Substitutions in a minibinder against a Bacteroidota FAD-binding domain-containing protein

Target sequence: MKKIVIAGGGIAGLATARILQNQGYDIKLIEKQPEWQISGTGLYLPSNGVVALDKIGLATTAREKGFIIDYRNIKNAKGEAILDLDLEKIWGREKPCLGIKRNVLHDILIDGLNTIDISFNTTIKSLKANPNSVAIELSNGSKEECDLVIGADGLYSKTRNLILGDIPLRKVTAQVCRFIIKKPRDINSWTLFISTVGQFLIIPIDKDSAYCYVNRKTKGFKTFDKKQYMEPFKKFASPVPEILNDWNPNDAYWNDLEELPKLPIMGSGRVVLIGDAAHGMPPFMAQGGALALEDAVVLSGLLKNEDWSTMAYTFSKNRSNRIDWTRARNQKREKLSKLPYWIAKLGLKKVGEKNWTEDYRPLAETPNW

Starting binder: MVKELLEKRLMSFFPYEDFKKLKEIEKIGDLSLYKYKDFYFAVNKNGEIIYVYFNRSLEDFLDKMKELLKREK

Computed backbone of the complex, before any changes:
Amino acid sequence: MKKIVIAGGGIAGLATARILQNQGYDIKLIEKQPEWQISGTGLYLPSNGVVALDKIGLATTAREKGFIIDYRNIKNAKGEAILDLDLEKIWGREKPCLGIKRNVLHDILIDGLNTIDISFNTTIKSLKANPNSVAIELSNGSKEECDLVIGADGLYSKTRNLILGDIPLRKVTAQVCRFIIKKPRDINSWTLFISTVGQFLIIPIDKDSAYCYVNRKTKGFKTFDKKQYMEPFKKFASPVPEILNDWNPNDAYWNDLEELPKLPIMGSGRVVLIGDAAHGMPPFMAQGGALALEDAVVLSGLLKNEDWSTMAYTFSKNRSNRIDWTRARNQKREKLSKLPYWIAKLGLKKVGEKNWTEDYRPLAETPNW
Amino acid sequence: MVKELLEKRLMSFFPYEDFKKLKEIEKIGDLSLYKYKDFYFAVNKNGEIIYVYFNRSLEDFLDKMKELLKREK
Repeated sequence: MKKIVIAGGGIAGLATARILQNQGYDIKLIEKQPEWQISGTGLYLPSNGVVALDKIGLATTAREKGFIIDYRNIKNAKGEAILDLDLEKIWGREKPCLGIKRNVLHDILIDGLNTIDISFNTTIKSLKANPNSVAIELSNGSKEECDLVIGADGLYSKTRNLILGDIPLRKVTAQVCRFIIKKPRDINSWTLFISTVGQFLIIPIDKDSAYCYVNRKTKGFKTFDKKQYMEPFKKFASPVPEILNDWNPNDAYWNDLEELPKLPIMGSGRVVLIGDAAHGMPPFMAQGGALALEDAVVLSGLLKNEDWSTMAYTFSKNRSNRIDWTRARNQKREKLSKLPYWIAKLGLKKVGEKNWTEDYRPLAETPNW
Repeated sequence: MVKELLEKRLMSFFPYEDFKKLKEIEKIGDLSLYKYKDFYFAVNKNGEIIYVYFNRSLEDFLDKMKELLKREK
């Protein structure tokens, strides 16, 4: 029986464990935290991510617990429509885009885990990838041999660091704030308010809740101040002021955006990196969760039919075009986000639908799984 | 030609490097083996990276690459 160690209990690692557990492998999942982490954030899952969930057998359950997203509604700070994008034109009707609480998707994945060994408070301390096996030492002192290591341990991946060394992340000049609130009555799809100061995004994630993603241009920031950060958004059209009247900035998640540069290979031999560990990027294309789920499905298929001694190469070759496309379009959108508001607004009105469609068309095609 | 293909792949990983220190060590079977800083690369004829070894000895890298080539599917 072949043994697989999965490092990381996030969505990428759990999705992979969920697929592989019934395929005759001995699976150990390790998680650095002492228990499953509860997320106070949402997830916007474009249709290709929902397709990947369907391959895992979870799309129906996720839809029942989430919120179907049919439109992108882009407005100015006064609430006037700039662009309304019908997502069916891009993705079709079969697997609509989904808003969902991140912890709900996490729980759906955990609930179906039956036959795997889970070790909390555990990381990989060292590893040595050999053609026939991977020798690992765990942080608890255990020394093990396995047939494959899957690094699903996120943007700051220890697994990646051990096989590729320290890779500096590129800092994007934006600071973001993410939180969940009671869903405003008037918000029924992906709704973005744009202005000279920044962007306020509201995404329904179930019938009662919405996920807010707020970013400001960092050029004018000298010192971080949560109240100063949100003050200009209080002047936006409803429901933004109402949201900010009731929110607690200390319950929100605050971070800079960072991008992992393109790796020369997503792993080495029997060590494979997936999700943010392999290709973490800012959410300008909203593809982080979707690509991580696709990685899990693709890798599970390759493990059935391909040589494990060079699996990182095989996986990278399969995935690189789609990930490279997404990275390039993500970087394009980052550059566009730096344009003066007036130019950005005009561009959205004139060519926004065309550009959005062209950026996502290759991702609407089925991956080679 | 393999070196040039490898350099192209490495540009996103090592920005602002001129790769003059990228050195071919030897060829084993269809693989070309390279050293750059603390890295060893095993590369196929199309410049695709098959294996990356970081912060390991040359002897260990060579032994593992010979072991890889002995494996038959």

All structures and outcomes here were computed, and none was tested experimentally.

Variant 1. Tyr53→Gln, in the binder's fourth strand, was predicted to bind better and became the current lead. The tyrosine had hydrogen-bonded to the backbone of target Ala129, whereas the glutamine made no lasting contact. Binder Lys64 took over that bond, while other contacts, including the bond from binder Tyr51 to target Ser309, disappeared. This exchange did not clearly explain the gain.

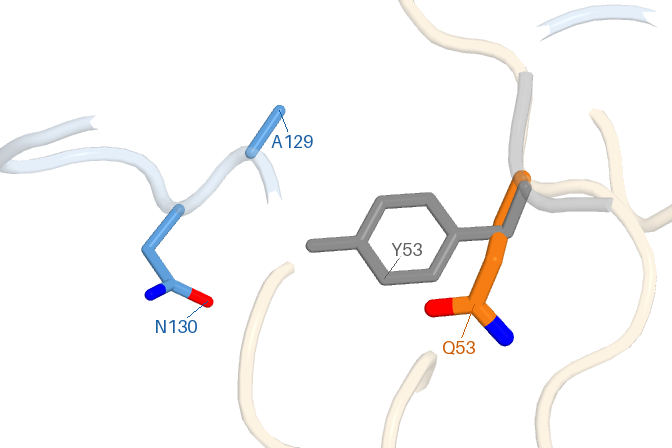
Tyr53→Gln near target Ala129 and Asn130, with the old side chain gray, the new one orange and target residues blue. Dashes in these pictures mark polar contacts in a single prediction; the text goes by what most predictions agree on, which may be fewer bonds.

Variant 2. The calculation favored Val52→Gln with Lys64→Asn, and both were carried forward. In the fourth strand, Gln52 kept valine's contacts with target Leu164 and Ile265 and its main-chain bond to Ser268. It also hydrogen-bonded to the backbone of target Ile265 and Gly267, which valine's side chain could not do. In the second helix, Asn64 stayed against target Pro131 and bonded to Asn130 instead of Ala129. Amides suit such exposed polar groups, but neither substitution was tested alone.

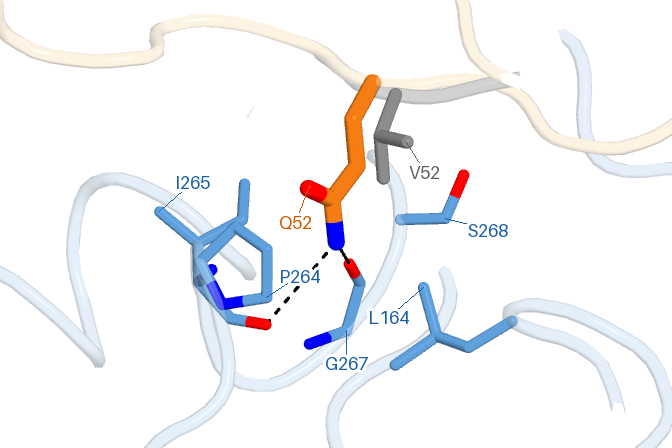
Val52→Gln with target Leu164, Pro264, Ile265, Gly267 and Ser268.

Variant 3. Glu67→Asp left predicted binding about the same and was not kept. The shorter acid, in the second helix, still touched target Pro131 but lost its packing and hydrogen bond with Asn132. That bond therefore appeared dispensable.

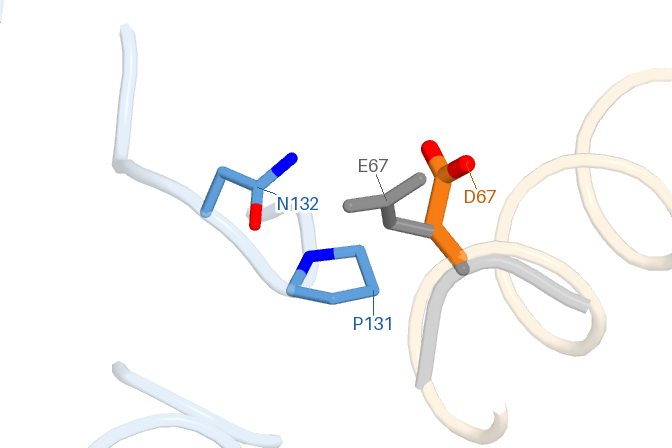
Glu67→Asp beside target Pro131 and Asn132.

Variant 4. Phe54→Tyr, in the fourth strand, was neutral by the score. Either ring lay against target Ile163, Leu164 and Gly165, and the added hydroxyl found no steady partner. The current lead retained phenylalanine.

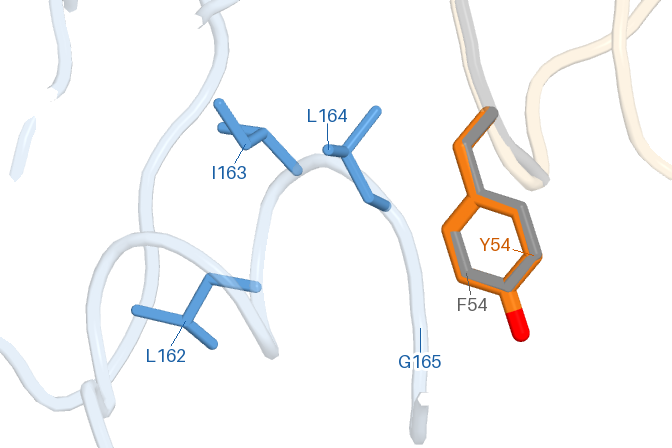
Phe54→Tyr with target Leu162, Ile163, Leu164 and Gly165.

Variant 5. Glu67→Leu with Leu68→Glu was strongly disfavored, and the binder could no longer be placed reliably on the target. In the current lead, these second-helix residues both touched target Pro131, with Glu67 bonding to Asn132 and Leu68 resting on Thr310. Since the Asn132 bond had seemed expendable, burying a charge at position 68 was the likelier cause, though the pair did not isolate it.

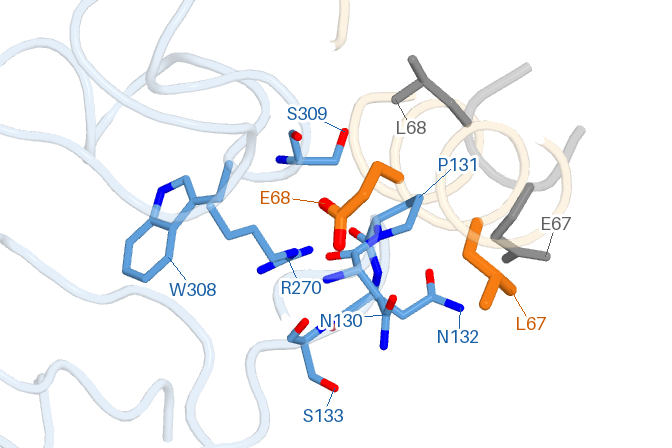
Glu67→Leu and Leu68→Glu laid onto the earlier pose, with target Asn130, Pro131, Asn132, Ser133, Arg270 and Ser309.

Variant 6. Phe39→Thr was predicted to destabilize the complex substantially. The ring had reached from the third strand to target Leu164, and the small, polar threonine lost that contact. Binder Leu10 also left target Pro264, and binder Gln52 lost its bond to Ile265. New contacts with target Ala129 and Asn130 did not compensate, suggesting that the ring supported the surrounding interface.

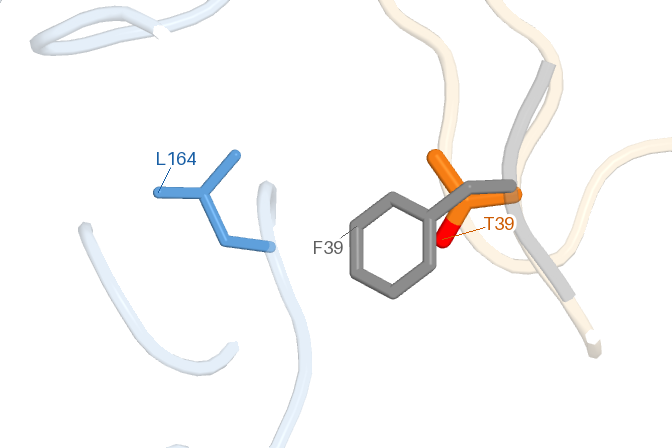
Phe39→Thr beside target Leu164.

Variant 7. For Phe13→Leu with Gln52→Arg, the predicted effect was strongly negative, and no dependable binding arrangement emerged. Phe13, in the first helix, had covered target Ile167, Leu263 and Pro264, while Gln52 had bonded to the backbone nearby. Leucine may have covered too little of this hydrophobic patch, or the long, charged arginine may have fitted poorly where the amide sat. Their effects could not be separated.

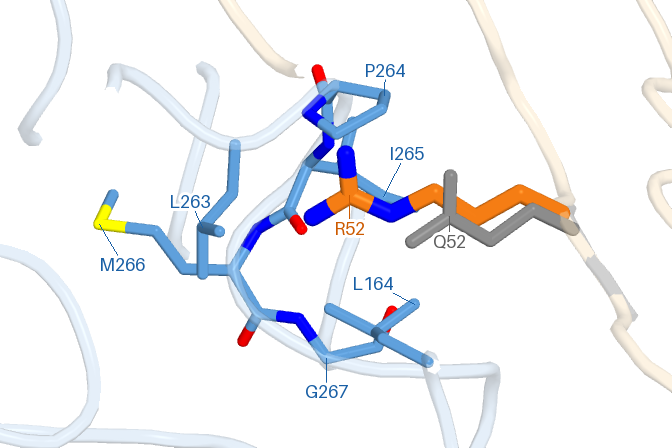
Gln52→Arg laid onto the earlier pose, with target Leu164 and the stretch from Leu263 to Gly267.

Variant 8. Tyr16→Gly was superior by the score and joined the current lead. Neither residue at this binder loop position contacted the target consistently, so the contacts offered no explanation. Glycine may have allowed a more suitable loop conformation.

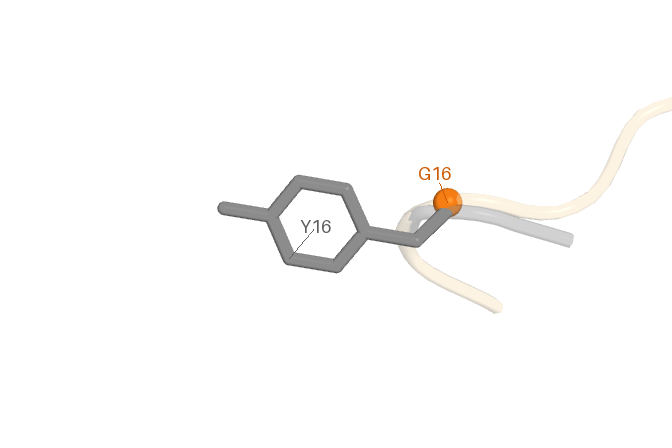
Tyr16→Gly, with no target residue close enough to be drawn.

Variant 9. Phe54→Tyr with Leu68→Val made no appreciable difference to the prediction and was set aside. Tyr54 kept the ring's contacts with target Ile163 through Gly165, and Val68 still met target Pro131 and Thr310. Elsewhere, binder Glu48 gained packing against target Lys317, while binder Asn64 lost its bond to Asn130 and binder Arg71 its packing on Ser309. A smaller hydrophobic residue seemed sufficient at position 68.

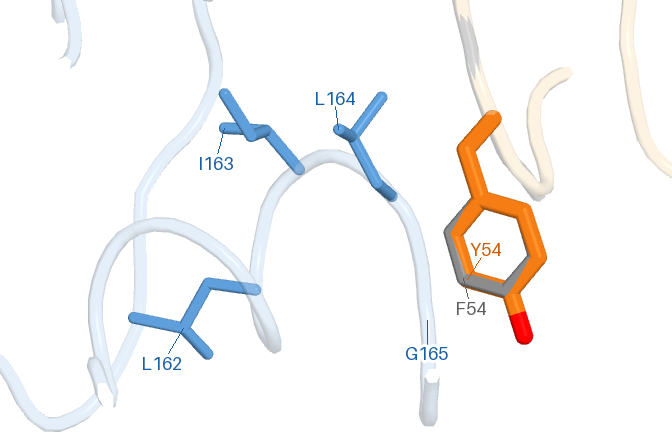
Phe54→Tyr near target Leu162 through Gly165.

Variant 10. Ile49→Val was predicted to bind far worse, leaving the binder's placement uncertain. From the loop before the fourth strand, the isoleucine had nestled against target Pro264 and Ile265. Valine is only one carbon smaller, so the size of the loss suggested a need for close hydrophobic fit, although no reliable structure was available to confirm this.

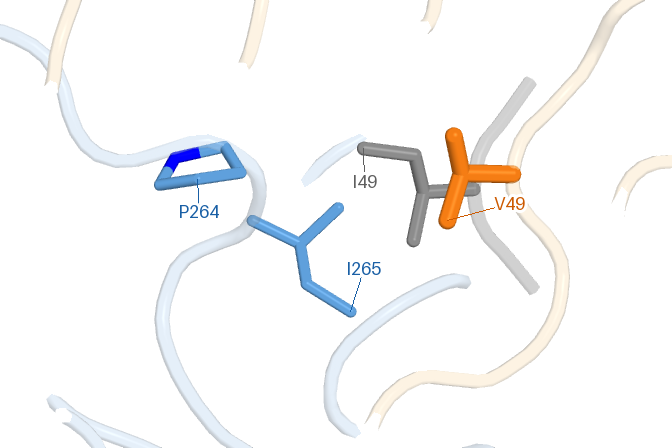
Ile49→Val laid onto the earlier pose, beside target Pro264 and Ile265.

Variant 11. Arg56→Leu was neither favored nor disfavored, and the arginine stayed. This loop residue had bonded to target Asn130 and the Ala129 backbone while lying against the similarly charged Lys128. Leucine gave up these contacts, and binder Asn64 went from bonding with Asn130 to merely touching it. Relief of charge repulsion and a new bond from binder Gln53 to Ala129 may have offset the losses.

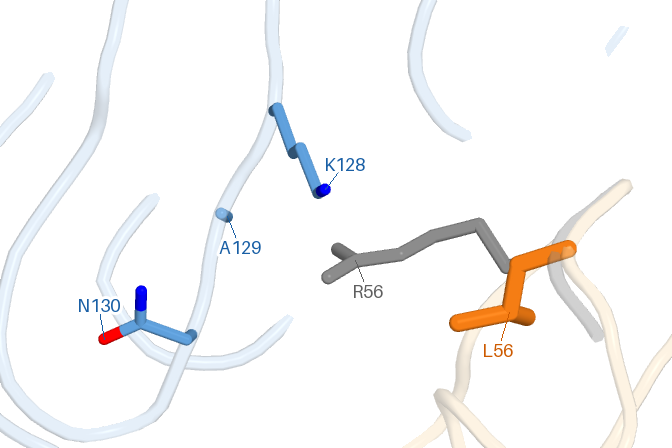
Arg56→Leu with target Lys128, Ala129 and Asn130.

Variant 12. The predicted effect of Met11→Lys with Phe54→Tyr was negligible, and neither was adopted. Position 11, in the first helix, made no persistent target contact with either side chain, which probably explained its tolerance of a charge. Tyr54 again lay along target Ile163, Leu164 and Gly165.

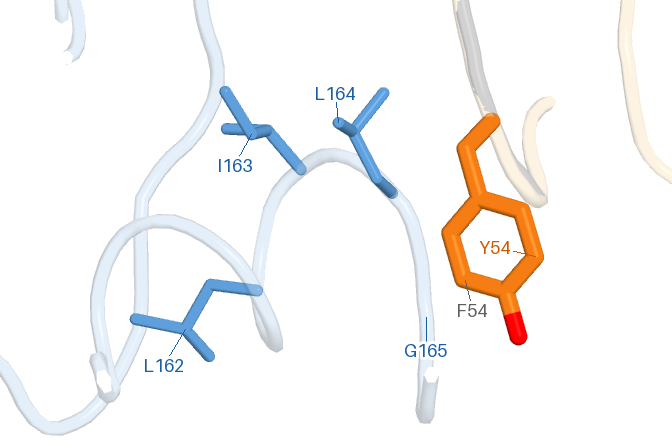
Phe54→Tyr alongside target Leu162 through Gly165.

Variant 13. Phe54→Tyr alone, now in the background containing Gly16, again matched the current lead by the score and was not retained. Its contacts with target Ile163 through Gly165 were unchanged, consistent with the ring doing the work and the hydroxyl adding little.

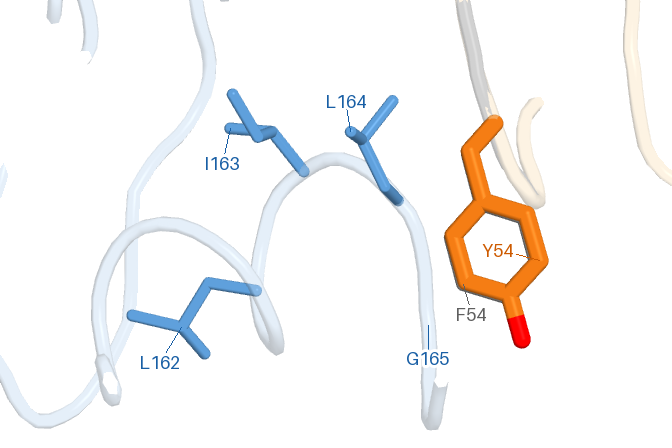
Phe54→Tyr and target Leu162, Ile163, Leu164 and Gly165.

Variant 14. Glu48→Phe with Glu67→His was inferior by the score. In the loop at position 48, phenylalanine still touched target Tyr313 but could not reproduce glutamate's hydrogen bond to it or the salt bridge to target Lys317. His67 kept target Pro131 and lost Asn132. Aspartate had lost the same Asn132 contacts without penalty, which pointed toward position 48, though the histidine could also have contributed.

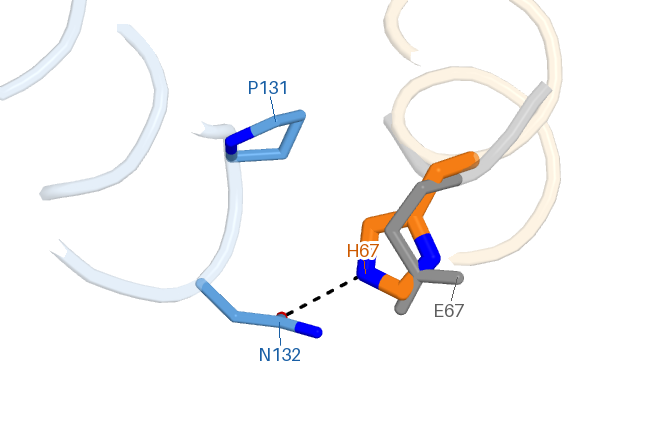
Glu67→His beside target Pro131 and Asn132.

Variant 15. Arg56→Tyr left the predicted stability of the complex essentially unchanged and was not kept. Tyrosine preserved the packing on target Lys128 and the bond to Ala129, without the positive charge. Binder Asp60 formed a salt bridge with Lys128 and binder Gln53 bonded to Ala129, but binder residues 56 and 64 both lost their bonds to target Asn130. As with leucine, the polar contacts seemed interchangeable.

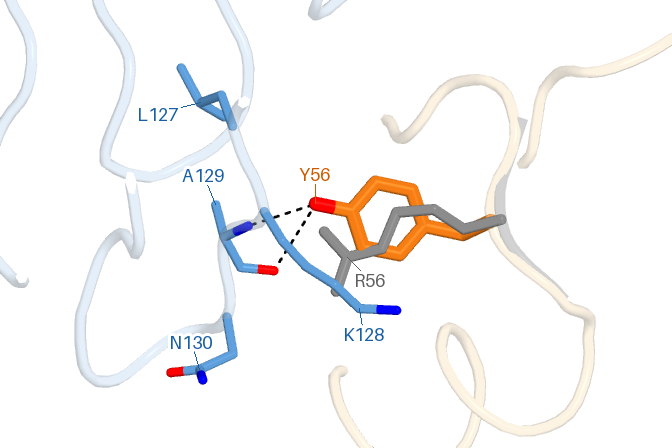
Arg56→Tyr with target Leu127, Lys128, Ala129 and Asn130.

Variant 16. The calculation heavily disfavored Phe41→Asn. The third-strand ring had rested on target Pro264, whereas asparagine made no stable contact. Binder Gln52 also lost its packing on target Leu164 and its bonds to Ile265 and Gly267, and a new bond from binder Tyr51 to target Ala129 did not make up for this. Like Phe39, the ring appeared to help position Gln52.

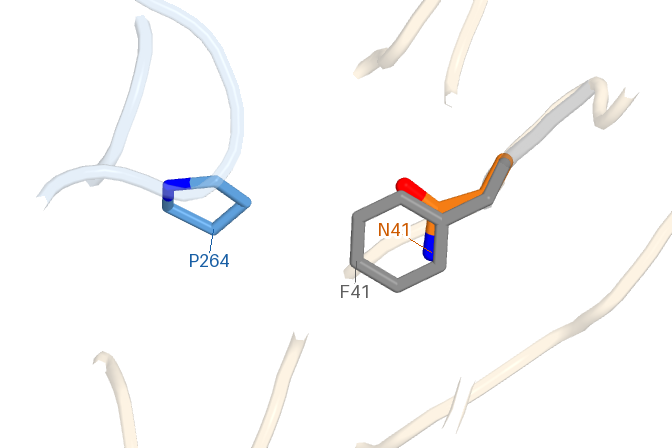
Phe41→Asn beside target Pro264.

The best design was variant 8, carrying Tyr16→Gly, Val52→Gln, Tyr53→Gln and Lys64→Asn. It was predicted to bind far better than the starting binder, with a confidently modelled interface.

Final sequence: MVKELLEKRLMSFFPGEDFKKLKEIEKIGDLSLYKYKDFYFAVNKNGEIIYQQFNRSLEDFLDNMKELLKREK

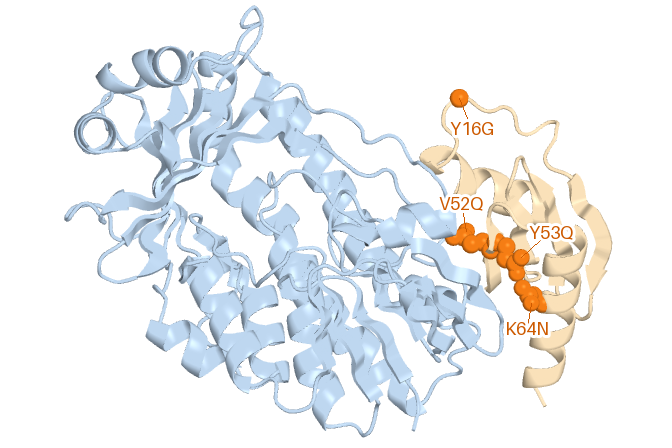
The final complex, with the target pale blue, the binder pale orange and side chains that differ from the start as orange spheres.

The predictions favored, above all, full hydrophobic coverage of the target surface around Leu164, Pro264 and Ile265. In the binder, this meant aromatic rings at 39 and 41 and isoleucine at 49, supported by Phe13 and either phenylalanine or tyrosine at 54. Glutamine at 52 suited the exposed target backbone at Ile265 and Gly267, although its gain came together with Asn64.

Paired substitutions suggested, less firmly, keeping an acid at binder position 48 for target Tyr313 and Lys317, and leucine or valine at 68 against target Pro131 and Thr310. The calculation preferred glutamine to tyrosine at 53 and glycine to tyrosine at 16, for reasons the contacts left open. It tolerated lysine at 11, leucine or tyrosine at 56, and aspartate at 67.

The clearest changes to avoid were small polar residues at binder positions 39 and 41 and shortening Ile49. The pairs Leu13 with Arg52, Leu67 with Glu68, and Phe48 with His67 were also disfavored.